# Designing a minibinder for a HotDog ACOT-type protein

The target is a HotDog ACOT-type domain-containing protein.

Target sequence: MSTPPVAPLDRSETTFRFLAEPSSVNFGGKVHGGALMKWIDETAYACSAVWSGRYCVTVSVGNIRFRRPILVGNLVELRARVVATGRTSMHIHVSVQAGDPKGGELLQTTDCLVVMVAVNENGHPVQVPAFVPQTDEQKRLARYAMDVKEALDAIVELKPEEVAQGKV

Starting binder: MKNEYEVLDKMREDIDRLEDELDKIIMEGGSNEKAKQALREMIGLQQYYNSKISQSDDIDELSRLFSEYYSKLKAILEKLRQ

In silico complex, binder last:
Amino acid sequence: MSTPPVAPLDRSETTFRFLAEPSSVNFGGKVHGGALMKWIDETAYACSAVWSGRYCVTVSVGNIRFRRPILVGNLVELRARVVATGRTSMHIHVSVQAGDPKGGELLQTTDCLVVMVAVNENGHPVQVPAFVPQTDEQKRLARYAMDVKEALDAIVELKPEEVAQGKV
Amino acid sequence: MKNEYEVLDKMREDIDRLEDELDKIIMEGGSNEKAKQALREMIGLQQYYNSKISQSDDIDELSRLFSEYYSKLKAILEKLRQ
């Protein structure tokens, strides 16, 4: 029998750091939402590909929190980590921090949960290594991530804008 | 005009703090059905209001959207505390 490798925790996180370039921003000096979502998707892909050893596809993006804008010239850091797994799926928490590199502090700007599925060359889902939460906090986050996915699935069958438009 | 943007910034901060409180309570509630229902409601509101807010550059509309969103999130929180 083999002992589980410590490497799963090392392989569960992927980090990108770069400066927000003018090509990524609107004429207000703020990073365009499309560029931000592209960075999030790329970081989640890298994280899931490292974890699974497979090509991965994005299934959903949920619980998106837009806390602060990102400005041109900010140092941007994206941290993606596996927080839960199903048989073929990986729930990835992506945290985005940004700030003026001259100011010495990065602040949380955005975070979300991304669901990725590993696939074979025919596009069919394949099994991924299980992420086993160790602490009570990790167990709660894993359950929360699963609940977010379930909530997103349920919402697709509803038209929440119709409910919101009727509120007066 | 600058006062209007400062008001919007303050509203965004208030919403963010409320969302943080909700996330904490929901995550601590685990499999509790009350917490799961609150999560479903919050995610639906996020999807709707994030979409409407991102599409608007009208300060009066944004103020109304932020106010509505805040009020609905607060109602969820009050139900969780009962």

All structures and outcomes here are a model's predictions, unverified by experiment.

## The target's Arg65 region and Tyr144 helix

Problem: In the starting binder, our current lead, Glu19 (helix 1) salt-bridges target Arg65, and Gln46 (helix 2) hydrogen-bonds to target Asn63. Following E19K/Q46F, how does binding compare?

Solution: It is predicted to be far worse, with no reliable bound arrangement. Lysine may repel the arginine, and phenylalanine cannot keep the hydrogen bond; either could be responsible.

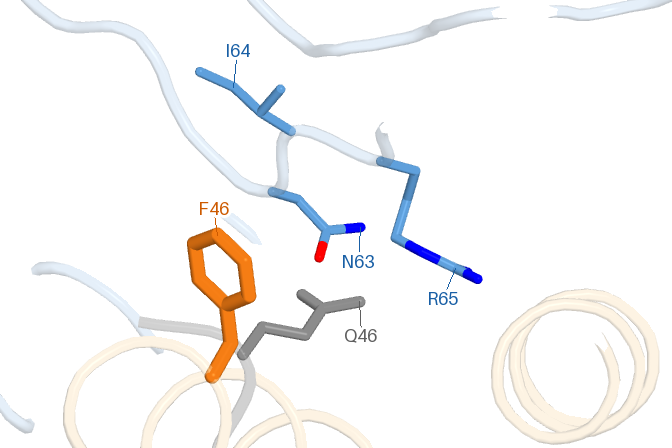
Q46F beside target Asn63, Ile64 and Arg65, with the old side chain gray, the new orange and the target blue. Dashes in these pictures mark polar contacts in a single prediction; some don't hold up in repeat predictions, and the text doesn't count them.

Problem: Arg12 (helix 1) grazes target Phe66 and Arg67; Leu39 (helix 2) rests against target Tyr144, Asp147 and Val148. Does R12Y/L39I help, hurt or do neither?

Solution: It hurts predicted binding. Ile39 keeps those neighbors and Tyr12 meets target residues 67–69, but binder Asp16 and Asp20 lose salt bridges to target Arg65, perhaps reflecting a shifted helix.

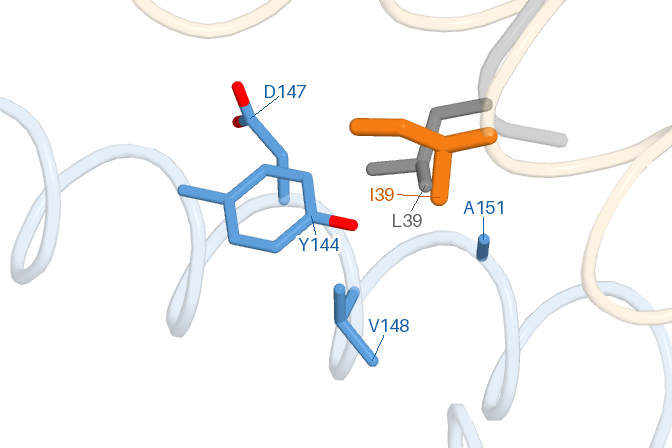
L39I with target Tyr144, Asp147, Val148 and Ala151.

Problem: Gly30, in the binder's loop, lies just within reach of target Arg143 and Asp147. Is G30N worth making?

Solution: Probably, yes: a gain is predicted, and this becomes the current lead. Asn30 hydrogen-bonds to target Arg143, and binder Ser31 to target Asp147, plausibly anchoring the loop.

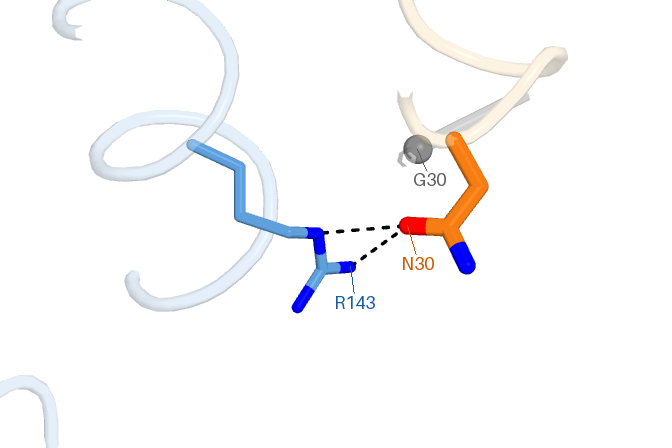
G30N beside target Arg143.

## The target's C-terminal stretch and Phe66 loop

Problem: Tyr5 (helix 1) has no lasting target contact; Arg40 (helix 2) lies against target Ala151 and Val168. How does Y5W/R40E compare with the current lead?

Solution: It is expected to bind worse. Trp5 stays clear of the target and Glu40 keeps the same neighbors, so contacts do not explain the loss.

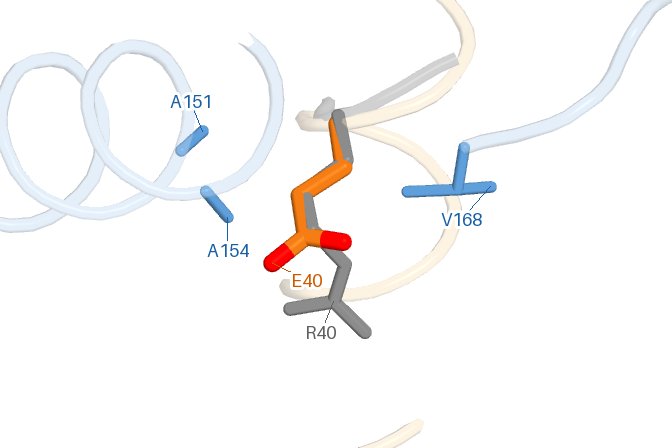
R40E with target Ala151, Ala154 and Val168.

Problem: Asn50 (helix 2) sits against target Phe66. How would you rate N50L?

Solution: Neutral in the model, so the current lead stays. Leu50 meets the same ring, suggesting that a similarly sized nonpolar group fits.

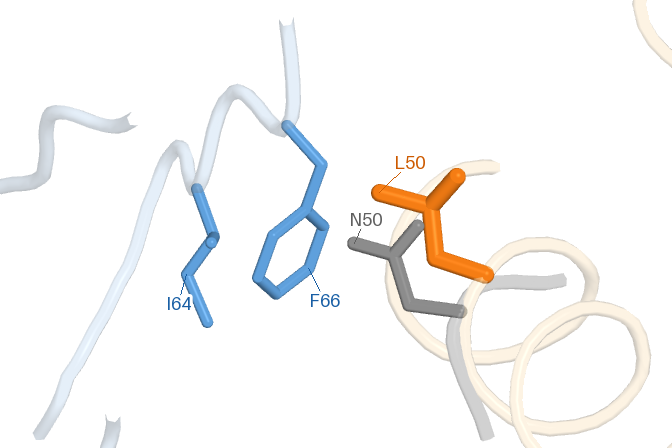
N50L beside target Ile64 and Phe66.

Problem: Asp9 (helix 1) makes no consistent target contact. Is D9E worthwhile?

Solution: Not for binding; no change is expected, and it is left out. The longer acid finds no partner either. Binder Asp16 loses salt bridges to target Arg65 and Arg67, hinting that these are dispensable.

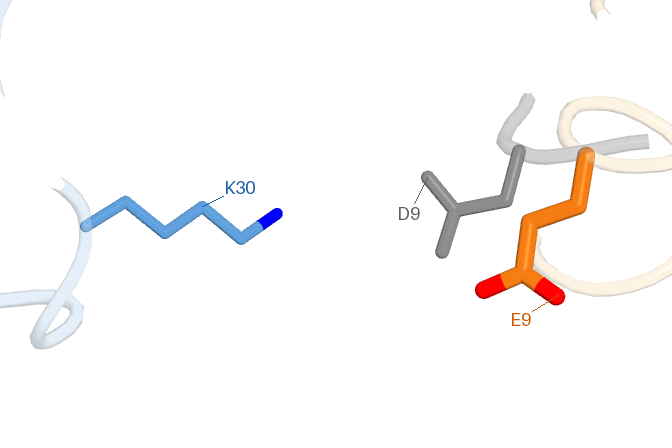
D9E with target Lys30.

Problem: Asp9 still lacks a partner, and Gln47 (helix 2) brushes target Leu152 and Ile155. How does D9L/Q47E compare?

Solution: It is predicted to bind better and becomes the current lead. Leu9 just reaches target Pro69, Glu47 settles against target Leu152, and binder Ile43 regains target Asn63 and Ala151. Closer packing may explain the gain, though neither edit is tested alone.

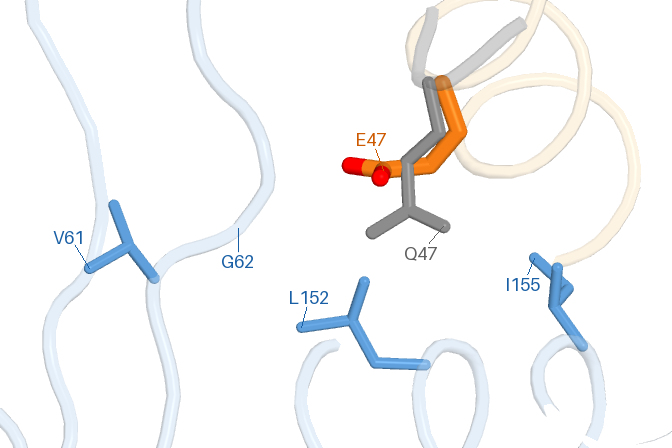
Q47E with target Val61, Gly62, Leu152 and Ile155.

Problem: On helix 2, Arg40 contacts target Ala151 and Val168, while Leu45 skims target Val163 and Ala164. How would you rate R40M/L45Y?

Solution: Neutral by prediction, and not kept. Met40 adds target Ala154 and Ile155, and Tyr45 leans on target Ala164, but binder Glu41 loses target Val168. The changes may offset each other.

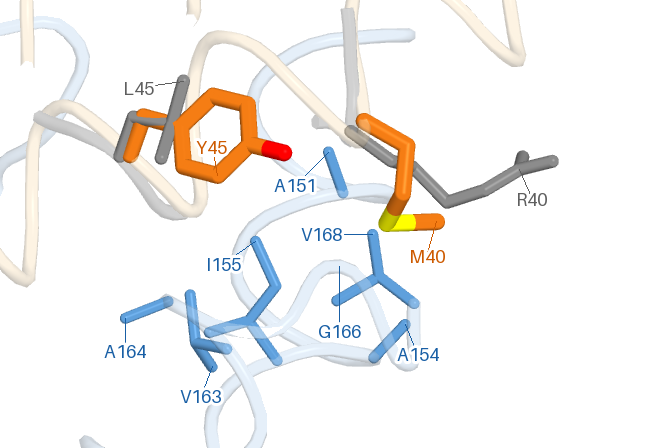
R40M/L45Y with target Ala151, Ala154, Ile155, Ala164 and Val168.

## The target's arginines and neighboring strand

Problem: On helix 1, Glu19 lies along target Arg65 and Asp20 salt-bridges target Arg67. Is E19M/D20W worth making?

Solution: Probably not; predicted binding falls sharply. Met19 still touches target Arg65, and Trp20 spreads across both arginines and target Gln108 and Asp111. Extra surface apparently cannot replace two acids facing positive charges.

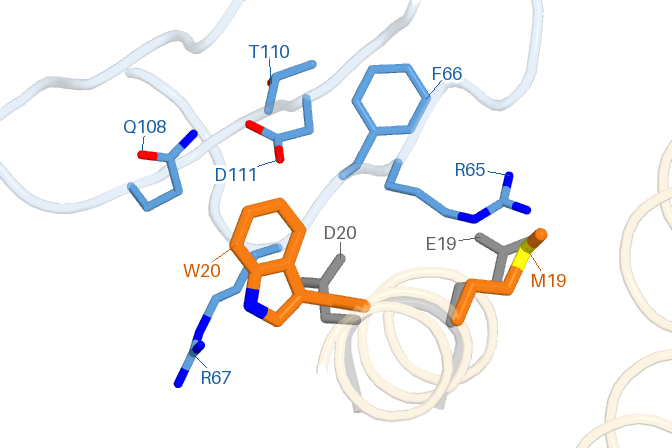
E19M/D20W near target Arg65, Arg67, Gln108 and Asp111, with the old binder overlaid on the new pose.

Problem: Glu19 touches target Arg65, and the loop's Asn30 hydrogen-bonds to target Arg143. How does E19Y/N30M compare?

Solution: Modelled binding is much worse. Tyr19 gains a hydrogen bond to target Asn63. Met30 contacts target Arg143, Tyr144 and Asp147, but the hydrogen bonds from binder positions 30 and 31 vanish. Losing that anchor, the acid at 19, or both may be the cause.

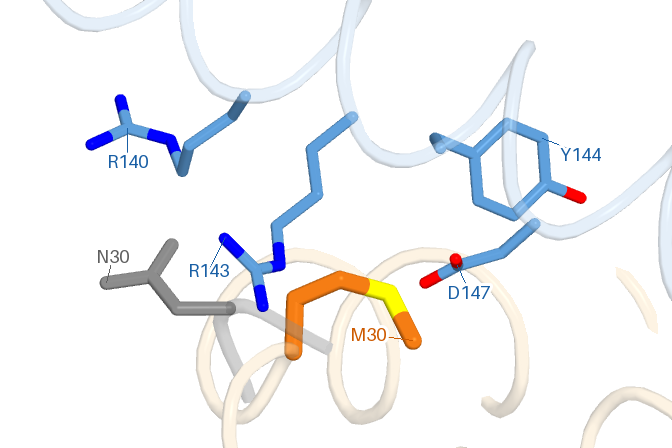
N30M with target Arg140, Arg143, Tyr144 and Asp147.

Problem: On helix 2, Gln37 grazes target Val168 and Gln46 hydrogen-bonds to target Asn63. How would you rate Q37V/Q46E?

Solution: Neutral in the prediction, so the current lead stands. Glu46 preserves the hydrogen bond and salt-bridges target Arg65, while binder Val37 and Glu41 lose target Val168, possibly cancelling any benefit.

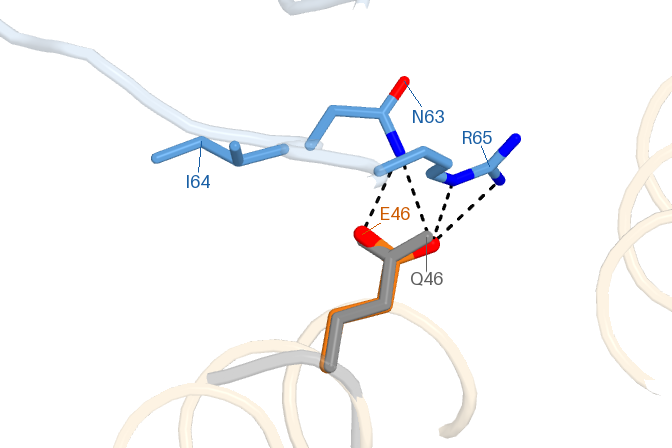
Q46E beside target Asn63, Ile64 and Arg65.

Problem: Met27 (helix 1) covers target Arg140, Leu141 and Tyr144. Asn50 touches target Phe66 and hydrogen-bonds to the backbone of target Ile64. Is M27S/N50F worthwhile?

Solution: Probably not; a large loss is predicted. Ser27 scarcely reaches target Arg140, and Phe50 keeps target Phe66 without the hydrogen bond. Since leucine was tolerated at 50, lost methionine packing or phenylalanine's bulk seems the likelier cause.

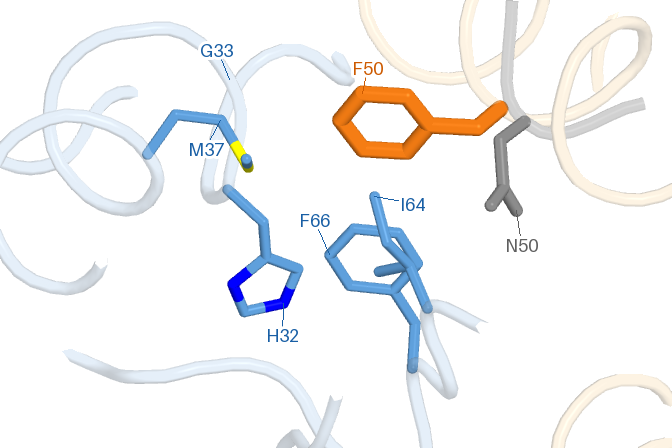
N50F with target His32, Met37, Ile64 and Phe66.

Problem: On helix 1, Asp16 salt-bridges target Arg67; Asp23 salt-bridges target Arg65 and hydrogen-bonds to target Tyr144. How does D16S/D23A compare?

Solution: It is predicted to bind better and becomes the current lead. Ser16 rests on target Arg67, Ala23 on target Tyr144, and binder Asp20 now pairs with both target arginines. Thinning the acid cluster may ease repulsion and the cost of burying charge, though the edits' shares are unknown.

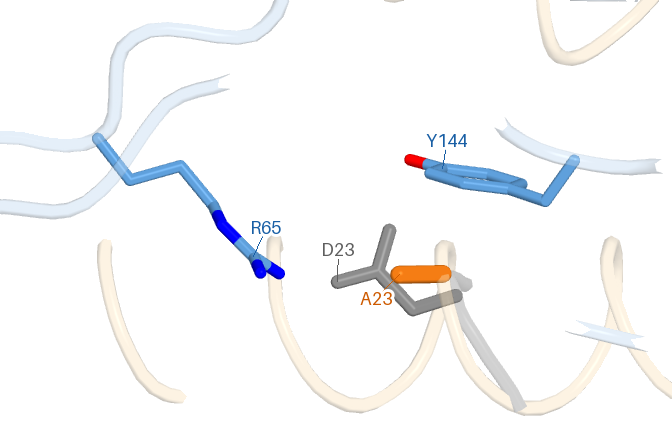
D23A with target Arg65 and Tyr144.

## Around target Asn63 and Phe66

Problem: Arg12 lies against target Phe66 and Arg67, and Gln46 hydrogen-bonds to target Asn63. How would you rate R12L/Q46H?

Solution: It hurts predicted binding badly. Leu12 keeps its neighbors, but His46 bonds to the backbone of target Ile64 instead. Binder contacts with target Ala164 and Val168 also disappear, suggesting that one or both edits disturb the wider fit.

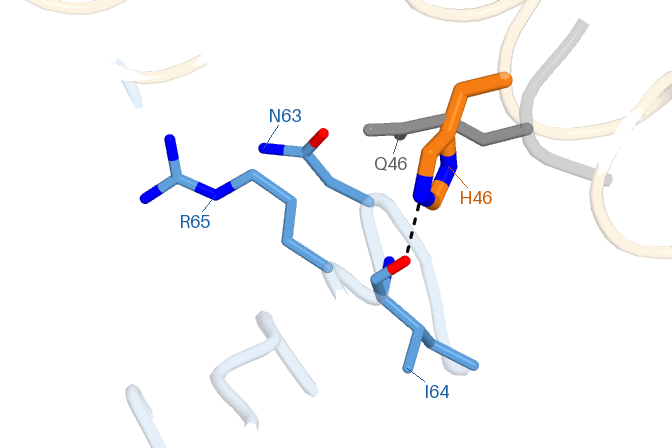
Q46H beside target Asn63, Ile64 and Arg65.

Problem: Ile43 (helix 2) nestles among target Asn63, Val148, Ala151, Leu152 and Ile155. Is I43S worth making?

Solution: Probably not; binding is predicted to fall. Ser43 only brushes target Ala151 and Ile155, presumably leaving this largely hydrophobic pocket underfilled.

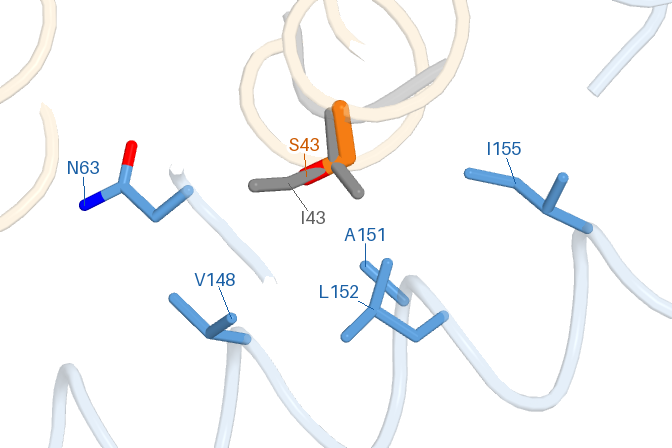
I43S with target Asn63, Val148, Ala151, Leu152 and Ile155.

Problem: Arg12 contacts target Phe66 and Arg67; Ser56, in a binder loop, has no stable target contact. How does R12Q/S56A compare?

Solution: It binds comparably in the model and is not kept. Ala56 stays uninvolved, while Gln12 retains both neighbors and hydrogen-bonds to the backbone of target Phe66. Position 12 apparently needs no positive charge.

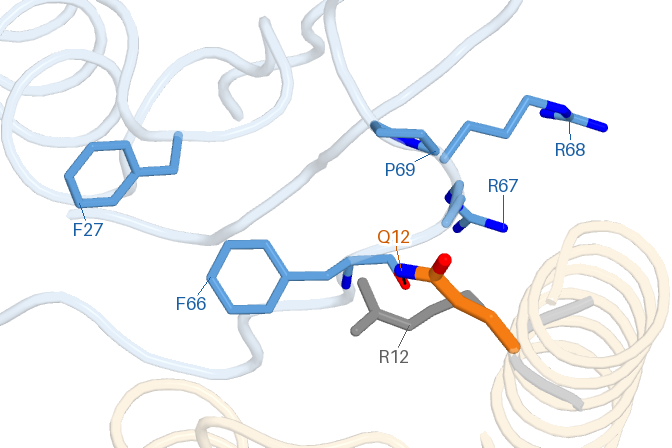
Position 12's R12Q edit with target Phe66, Arg67, Arg68 and Pro69.

Problem: Arg12 meets target Phe66 and Arg67, and Glu19 meets target Arg65. How would you rate R12M/E19R?

Solution: It hurts, by prediction. Met12 adds target Arg68, and Arg19 hydrogen-bonds to the backbone of target Phe66. However, Arg19 also lies against target Arg65, so repulsion may outweigh these contacts, though Met12 could contribute.

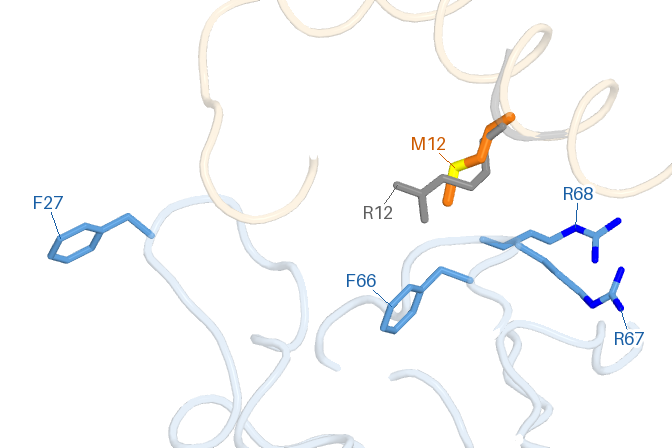
R12M with target Phe27, Phe66, Arg67 and Arg68.

Problem: Leu39 contacts target Tyr144, Asp147 and Val148, while Ile43 occupies the adjacent pocket. Is L39F/I43Y worthwhile?

Solution: Probably not; predicted binding drops steeply, and the model cannot place the binder reliably. Two aromatic rings may overcrowd this surface.

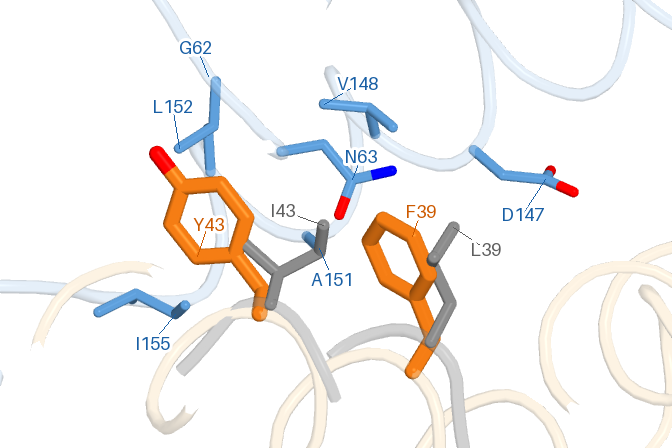
L39F/I43Y with target Asn63, Asp147, Val148, Ala151, Leu152 and Ile155.

## The whole interface

The best design carries D9L/D16S/D23A/G30N/Q47E. It is predicted to bind far better than the starting binder, with a confidently modelled interface.

Final binder: MKNEYEVLLKMREDISRLEDELAKIIMEGNSNEKAKQALREMIGLQEYYNSKISQSDDIDELSRLFSEYYSKLKAILEKLRQ

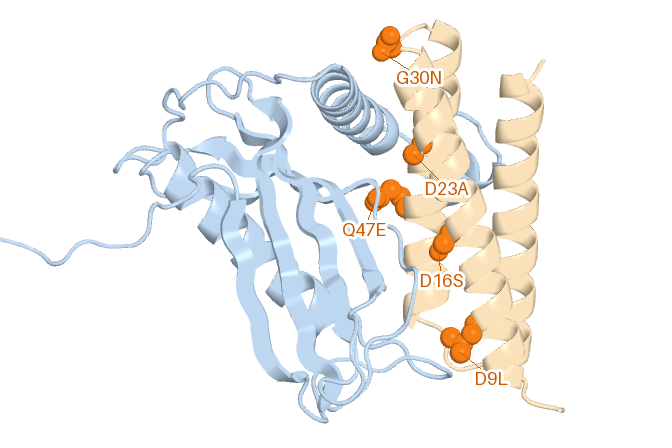
The final complex, target pale blue and binder pale orange, with side chains changed from the start as orange spheres.

The predictions favor a nonpolar center: binder Ile26, Met27 and a small Ala23 against target Tyr144, with Leu39 and Ile43 along the same target helix. Serine at 43 is disfavored, and designs with serine at 27 or aromatics at both 39 and 43 fare poorly.

Facing target Arg65 and Arg67, they favor acids at binder positions 19 and 20, while 16 and 23 can be small and neutral. Every design replacing Glu19 loses ground, though always alongside another edit.

Elsewhere they favor hydrogen-bonding side chains: binder Asn30 for target Arg143, and glutamine or glutamate at 46, rather than a ring, for target Asn63. Binder position 12 accepts arginine or glutamine, 50 accepts asparagine or leucine, and Leu9 and Glu47 are favored as a pair. Avoid adding bulk merely to gain contacts, especially at the expense of these polar partners.